User: The target is an Ead/Ea22-like family protein from Enterobacteriaceae, possibly just one domain of it.

Target sequence: MTEKEQRTALRDEAAALLEQAEALLTELTDGYTEEKDGTFSACHPHNGFASVIRQISSLRKPLARAKV

Starting binder sequence: SKKAEEDEDKELAEEIKKLIKNLQEFIDDFEKHADHIEFAADADDEDDDDAKKVEDYIKDIKRLIKIMKKVIKALSKYIPLLLPP

Predicted complex (target, then binder):
Amino acid sequence: MTEKEQRTALRDEAAALLEQAEALLTELTDGYTEEKDGTFSACHPHNGFASVIRQISSLRKPLARAKV
Amino acid sequence: SKKAEEDEDKELAEEIKKLIKNLQEFIDDFEKHADHIEFAADADDEDDDDAKKVEDYIKDIKRLIKIMKKVIKALSKYIPLLLPP
Repeated sequence: MTEKEQRTALRDEAAALLEQAEALLTELTDGYTEEKDGTFSACHPHNGFASVIRQISSLRKPLARAKV
Repeated sequence: SKKAEEDEDKELAEEIKKLIKNLQEFIDDFEKHADHIEFAADADDEDDDDAKKVEDYIKDIKRLIKIMKKVIKALSKYIPLLLPP
């Protein structure tokens, strides 16, 4: 595998993993944030998730256009 | 130009470093949080339905943590490629 192919694979792997993390974070935030005062109030899922979701979302375009 | 591309790569690398730090902090927090919830569910007098919900939540957090660790590993390998030698 050439160096350029290796760098491209790393970028694409990172982008795919970020999409997976964002999707799961969003699913957990929506599912548990919508419960009124349920069993998971002590789990504290939504404020920290929102910050990470915004960070991941802001990286998608820069990462996709990044040089390899 | 080469200078402009290097500046963009440096900015991307800095944003990635910020995300990695944030993910590491979340992993530490969620691992402690998940352990606490698991302990409380075992000691809880509530019925099996509540314990099942907590168990499912813990599974979801463990899956999230696995993905976040993979993200950190991949991004950590990628950052040096953005920086000049």

Where does this 85-residue minibinder sit?

Model: Its two helices lie along a largely hydrophobic, helical face of the target, which includes L10, A14, L17, L24, F49, V52 and L59. Target loops add Y32, C43 and their neighbours at one end and K67 at the other. All structures and outcomes here are computed predictions, with no experiment behind them.

User: What does the binder mutation I67T do?

Model: The prediction is essentially unchanged, so the starting design remains the parent, the best so far on which each mutant is built. Threonine, on the second helix, meets the target's Q20 and A21 just as isoleucine does. This spot seems to tolerate a smaller, more polar branched residue.

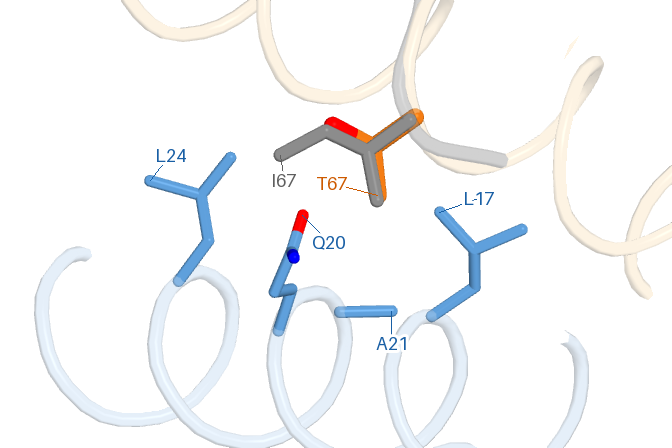
I67T near target L17, Q20, A21 and L24, with the old side chain gray, the new one orange and target residues blue. In every panel, a dashed line is a polar contact in that particular model; the text counts only contacts that most of the models share.

User: And P85L?

Model: It makes no real predicted difference and is left out. This is the binder's last residue, in a loop, and neither proline nor leucine keeps in touch with the target.

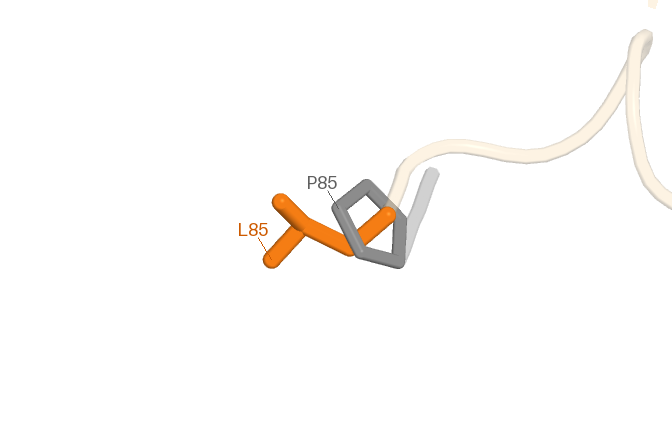
P85L, with no target residue close enough to draw.

User: How about L19S, L23F and Y57F together?

Model: They give a predicted gain, and this mutant becomes the parent. On the first helix, L19 lies against the target's Q55, I56 and L59, whereas serine hydrogen-bonds to Q55. F23 keeps leucine's contact with target V52 and extends to L18, Q55 and I56. On the second helix, F57 retains target Y32 and C43 but lets go of F40. The larger ring at 23 may fill room vacated at 19, though no mutation can be credited individually.

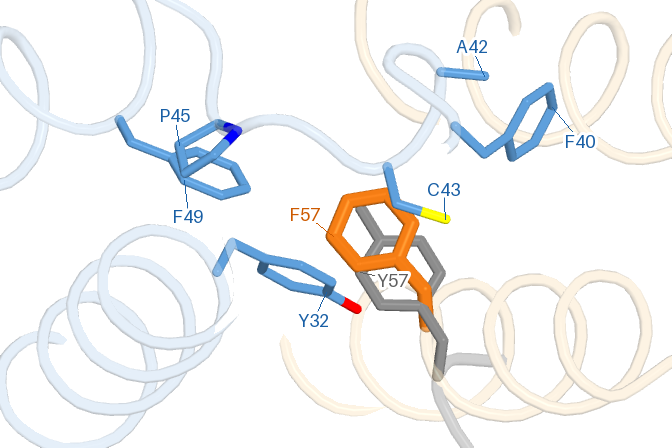
Y57F among target Y32, F40, A42, C43, P45 and F49.

User: What happens with A74V?

Model: Another predicted gain, and it is carried forward. Alanine on the second helix touches the target's E13 and A14, and valine also reaches L10 and L17. Its extra methyl groups probably fill a shallow hydrophobic gap between those leucines.

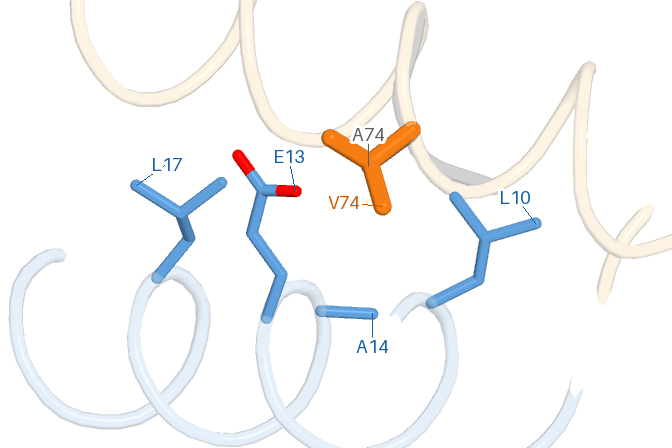
A74V beside target L10, E13, A14 and L17.

User: What about E5W?

Model: The mutant is predicted to be level with the parent, which stays. Near the start of the first helix, glutamate only grazes the target's K67, while tryptophan rests against it. Added bulk at this edge appears to be worth little.

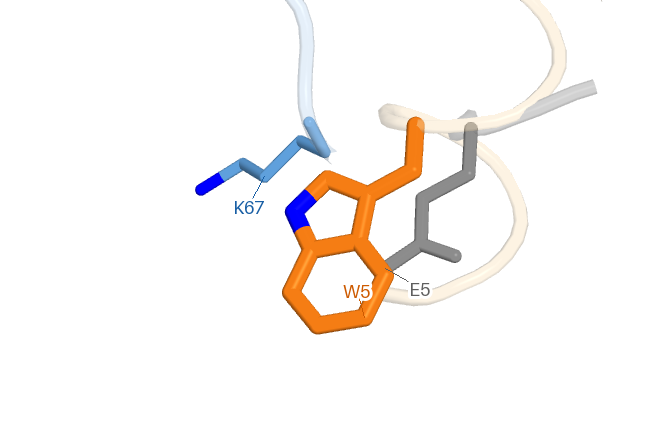
E5W next to target K67.

User: And L12A?

Model: That brings a predicted gain and a new parent. Leucine on the first helix contacts the target's P62 and L63, while alanine contacts P62 and R65. The binder's E15 and I16 now reach P62 as well, and S19 reaches target L59. A small side chain may let this helix settle closer.

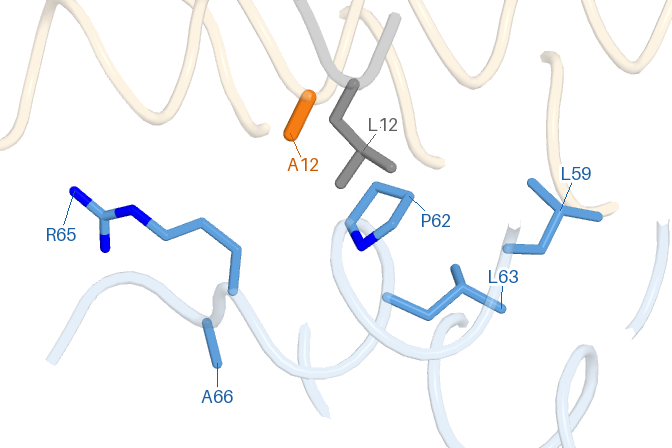
L12A facing target L59, P62, L63, R65 and A66.

User: How does V71L fare?

Model: It causes a large predicted loss, so valine stays. Both residues meet the target's L17 and L18 from the second helix, and leucine adds A14. However, the binder's F23 loses target L18, and its H33 loses a hydrogen bond to the backbone of target H44. Leucine may be too long for this snug spot, shifting the rest of the binder.

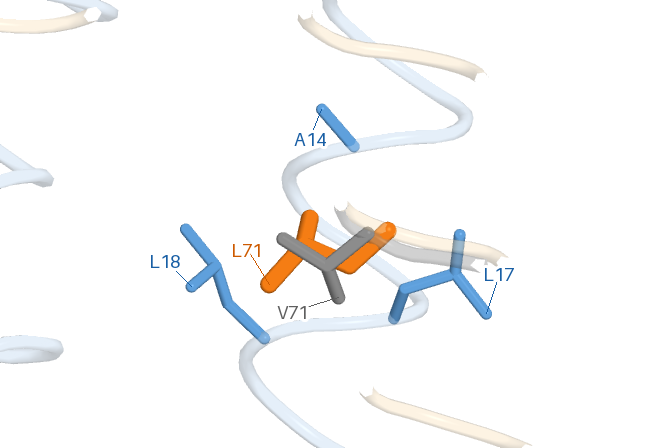
V71L against target A14, L17 and L18.

User: What does H33L do?

Model: The result is a predicted loss, and the parent is retained. Histidine, late in the first helix, hydrogen-bonds to the target's H44 backbone and lies against H44 and H46. Leucine touches C43 instead. Its side chain cannot hydrogen-bond, which plausibly loosens the hold on this loop.

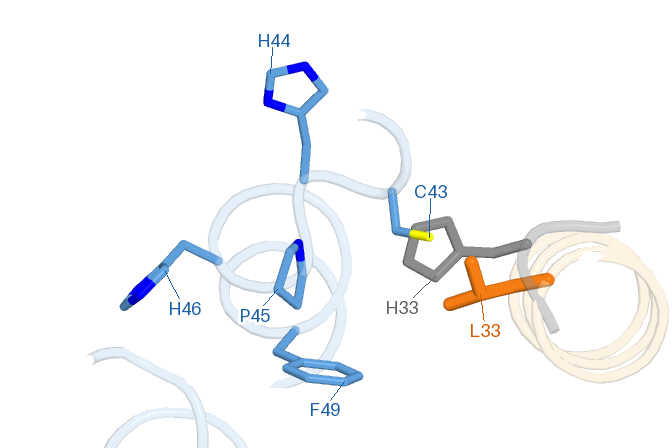
H33L by target C43, H44, P45, H46 and F49.

User: And F30W?

Model: Tryptophan is set aside after a predicted loss. Phenylalanine on the first helix fits among the target's H46, G48, F49 and V52, but tryptophan keeps only H46 and F49. The binder's nearby H33 also loses its backbone hydrogen bond. The bigger ring probably cannot seat as well.

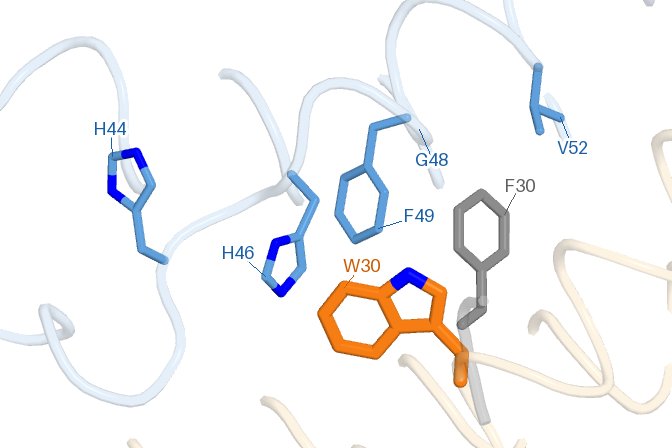
F30W among target H44, H46, G48, F49 and V52.

User: What comes of combining E8F, F30Y and Y78F?

Model: A large predicted loss, and none of them is kept. On the first helix, F8 still touches the target's R65 but forfeits glutamate's salt bridge. Y30 hydrogen-bonds to the target's P45 backbone and keeps F49, while leaving H46, G48 and V52. On the second helix, F78 holds target L10, R11 and L63 and trades R7 for A66. This mutant alone cannot show which change is responsible.

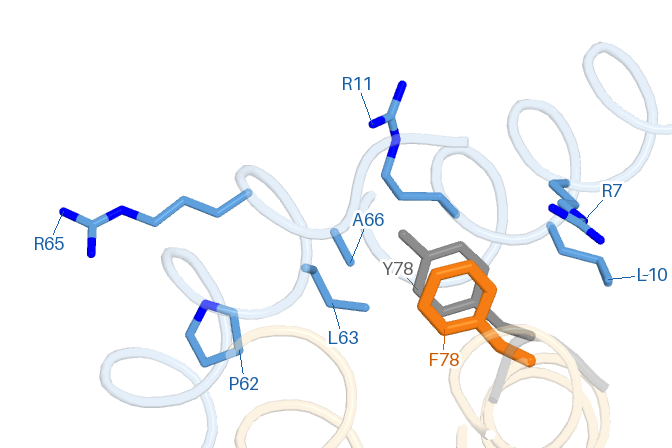
Y78F with target R7, L10, R11, P62, L63, R65 and A66.

User: And Y78F by itself?

Model: The prediction hardly moves, and the parent keeps tyrosine. Phenylalanine preserves the contacts with the target's R7, L10, R11 and L63 and adds A66, so the hydroxyl looks dispensable here. That points to E8F, F30Y or the combination as the source of the previous loss.

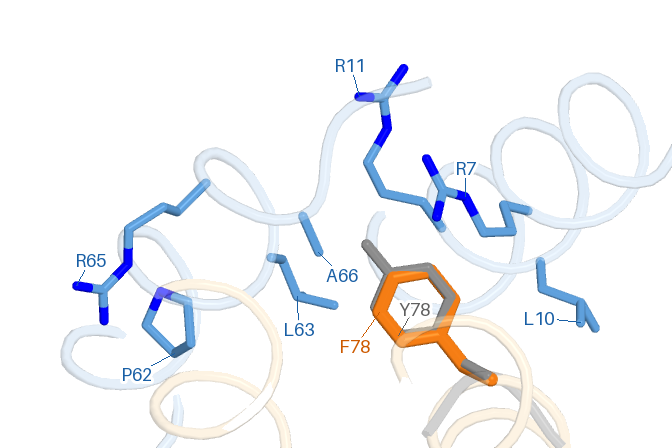
Y78F alone, with target R7, L10, R11, P62, L63, R65 and A66.

User: How does H33S do?

Model: It comes out as a predicted loss, so histidine remains. Serine touches only the target's P45, giving up the H44 backbone bond and the contact with H46. Farther off, the binder's D60 loses its hydrogen bond to target Y32. Like leucine, serine seems unable to reproduce histidine's fit to the loop.

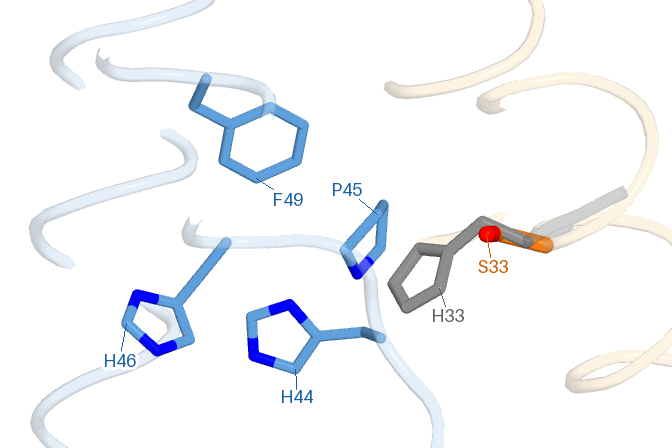
H33S near target H44, P45, H46 and F49.

User: What about D60E, L75W and L82A together?

Model: These second-helix mutations produce a large predicted loss and are discarded. E60 keeps the target's L28 but loses L24 and aspartate's hydrogen bond to Y32. L75 only brushes the target, whereas tryptophan presses against its A14, P62, L63 and A66. Position 82 is marginal with either residue. The binder's A12 also loses target P62 and R65, so tryptophan may be wedging the first helix away, but the effects cannot be separated.

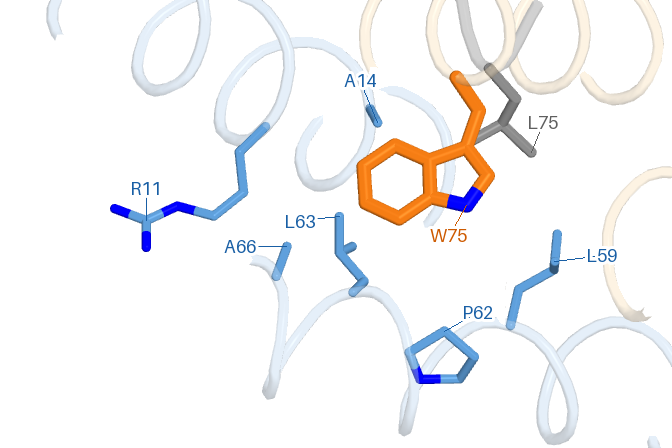
L75W among target R11, A14, L59, P62, L63 and A66.

User: And A12D?

Model: The predicted loss is large, and alanine stays. Aspartate keeps the target's P62 and forms a salt bridge with R65, but the binder's E15 slips off P62 and its S19 fits less closely against target Q55. A bigger, charged group in a tight spot probably costs more than the salt bridge returns.

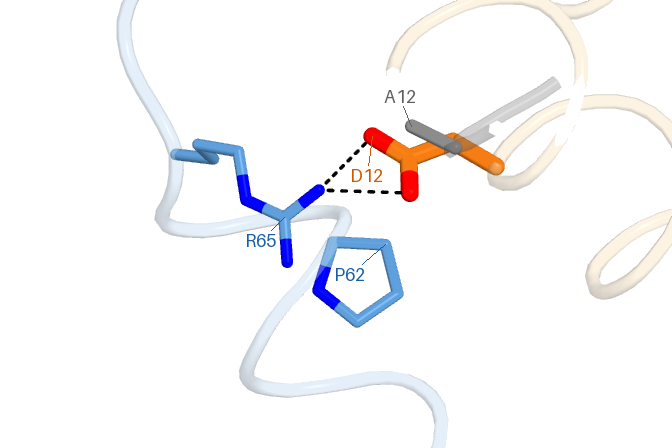
A12D beside target P62 and R65.

User: What does K70R do?

Model: Arginine delivers a predicted gain and joins the parent. Like lysine, it lies along the target's L17 from the second helix, and it adds a salt bridge to E13. Its longer reach and broad charged tip likely suit that pairing. The binder's D9 and Y78 also gain hydrogen bonds to the target's K67 backbone.

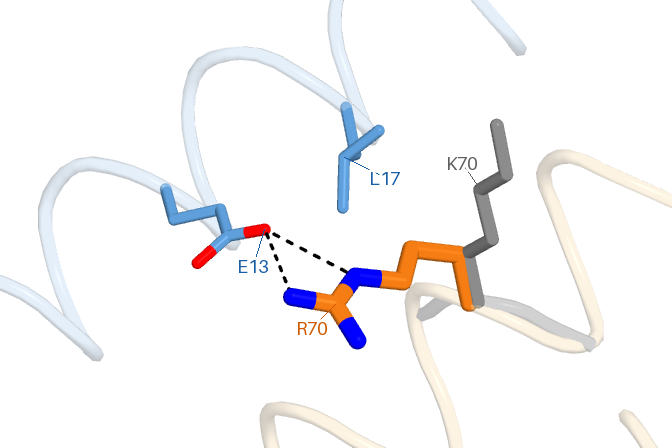
K70R next to target E13 and L17.

User: How about A12Y?

Model: It is rejected with a large predicted loss. Alanine in this parent touches the target's P62, and tyrosine adds L63 and a hydrogen bond to the L59 backbone. Yet the binder's D9 loses target K67, and its E15 loses P62. With leucine, aspartate and tyrosine all trailing alanine, size looks like the shared problem.

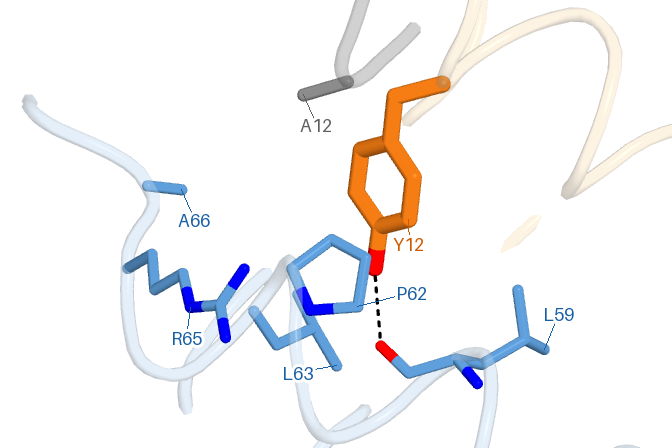
A12Y facing target L59, P62, L63, R65 and A66.

User: And H33N?

Model: This too is a large predicted loss, leaving the parent as it is. Asparagine can hydrogen-bond in principle, but it makes no lasting target contact, so the links to target H44 and H46 disappear. Histidine's ring shape may matter along with its polarity. The local contacts do not explain why asparagine's loss is larger than leucine's or serine's.

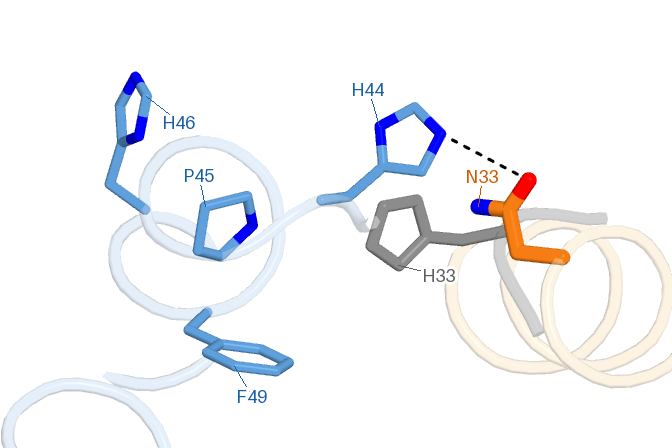
H33N near target H44, P45, H46 and F49.

User: What happens with Y78N?

Model: Tyrosine stays, as asparagine gives a large predicted loss. It keeps the target's L10 and L63 and hydrogen-bonds to the L10 backbone, but gives up R7, R11 and the K67 backbone bond. Since phenylalanine is tolerated in an earlier parent, the missing aromatic ring is the likely cause.

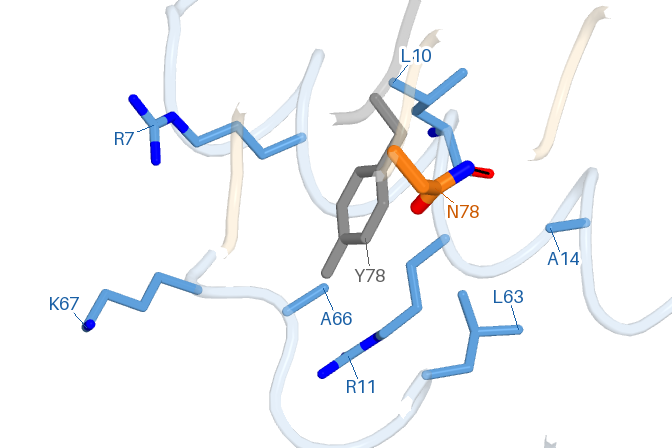
Y78N among target R7, L10, R11, A14, L63, A66 and K67.

User: Which design is best overall?

Model: The K70R mutant, which also carries L12A, L19S, L23F, Y57F and A74V. It shows a large predicted gain over the start, and its interface is modelled with confidence, though whether it really binds is unknown.

Final binder sequence: SKKAEEDEDKEAAEEIKKSIKNFQEFIDDFEKHADHIEFAADADDEDDDDAKKVEDFIKDIKRLIKIMKRVIKVLSKYIPLLLPP

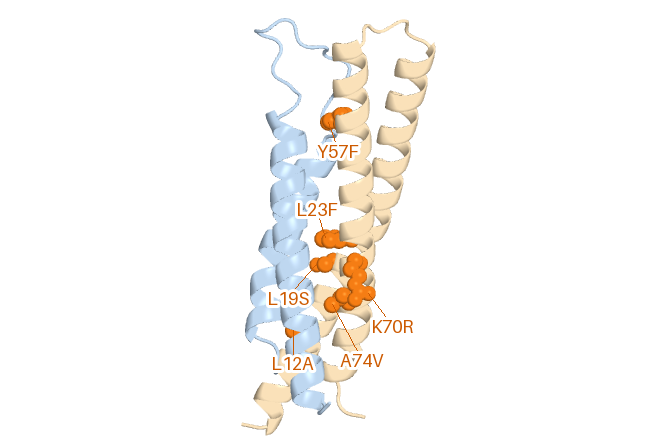
The final complex, with the target pale blue, the binder pale orange and the side chains that differ from the start as orange spheres.

User: So what does this target want from a binder?

Model: The predictions favor closely sized hydrophobic side chains along the middle. On the binder's second helix, that means valines at 71 and 74 over the target's L10, A14, L17 and L18, and an aromatic ring at 78 against R7, R11 and L63. On the first helix, they favor phenylalanine at 30 by target F49 and V52, and alanine at 12 against P62. The binder's S19, F23 and F57 are supported as a set, while its L64 sits in the core unchanged and untested.

Around that core, they favor histidine at binder position 33 for the target's H44 backbone and arginine at 70 for its E13. Binder positions 5, 67 and 85 seem indifferent to the mutations tried. The changes to avoid are extra bulk at 12, 30 or 71, replacing the histidine at 33 and removing the ring at 78, even when the new side chain gains a contact of its own.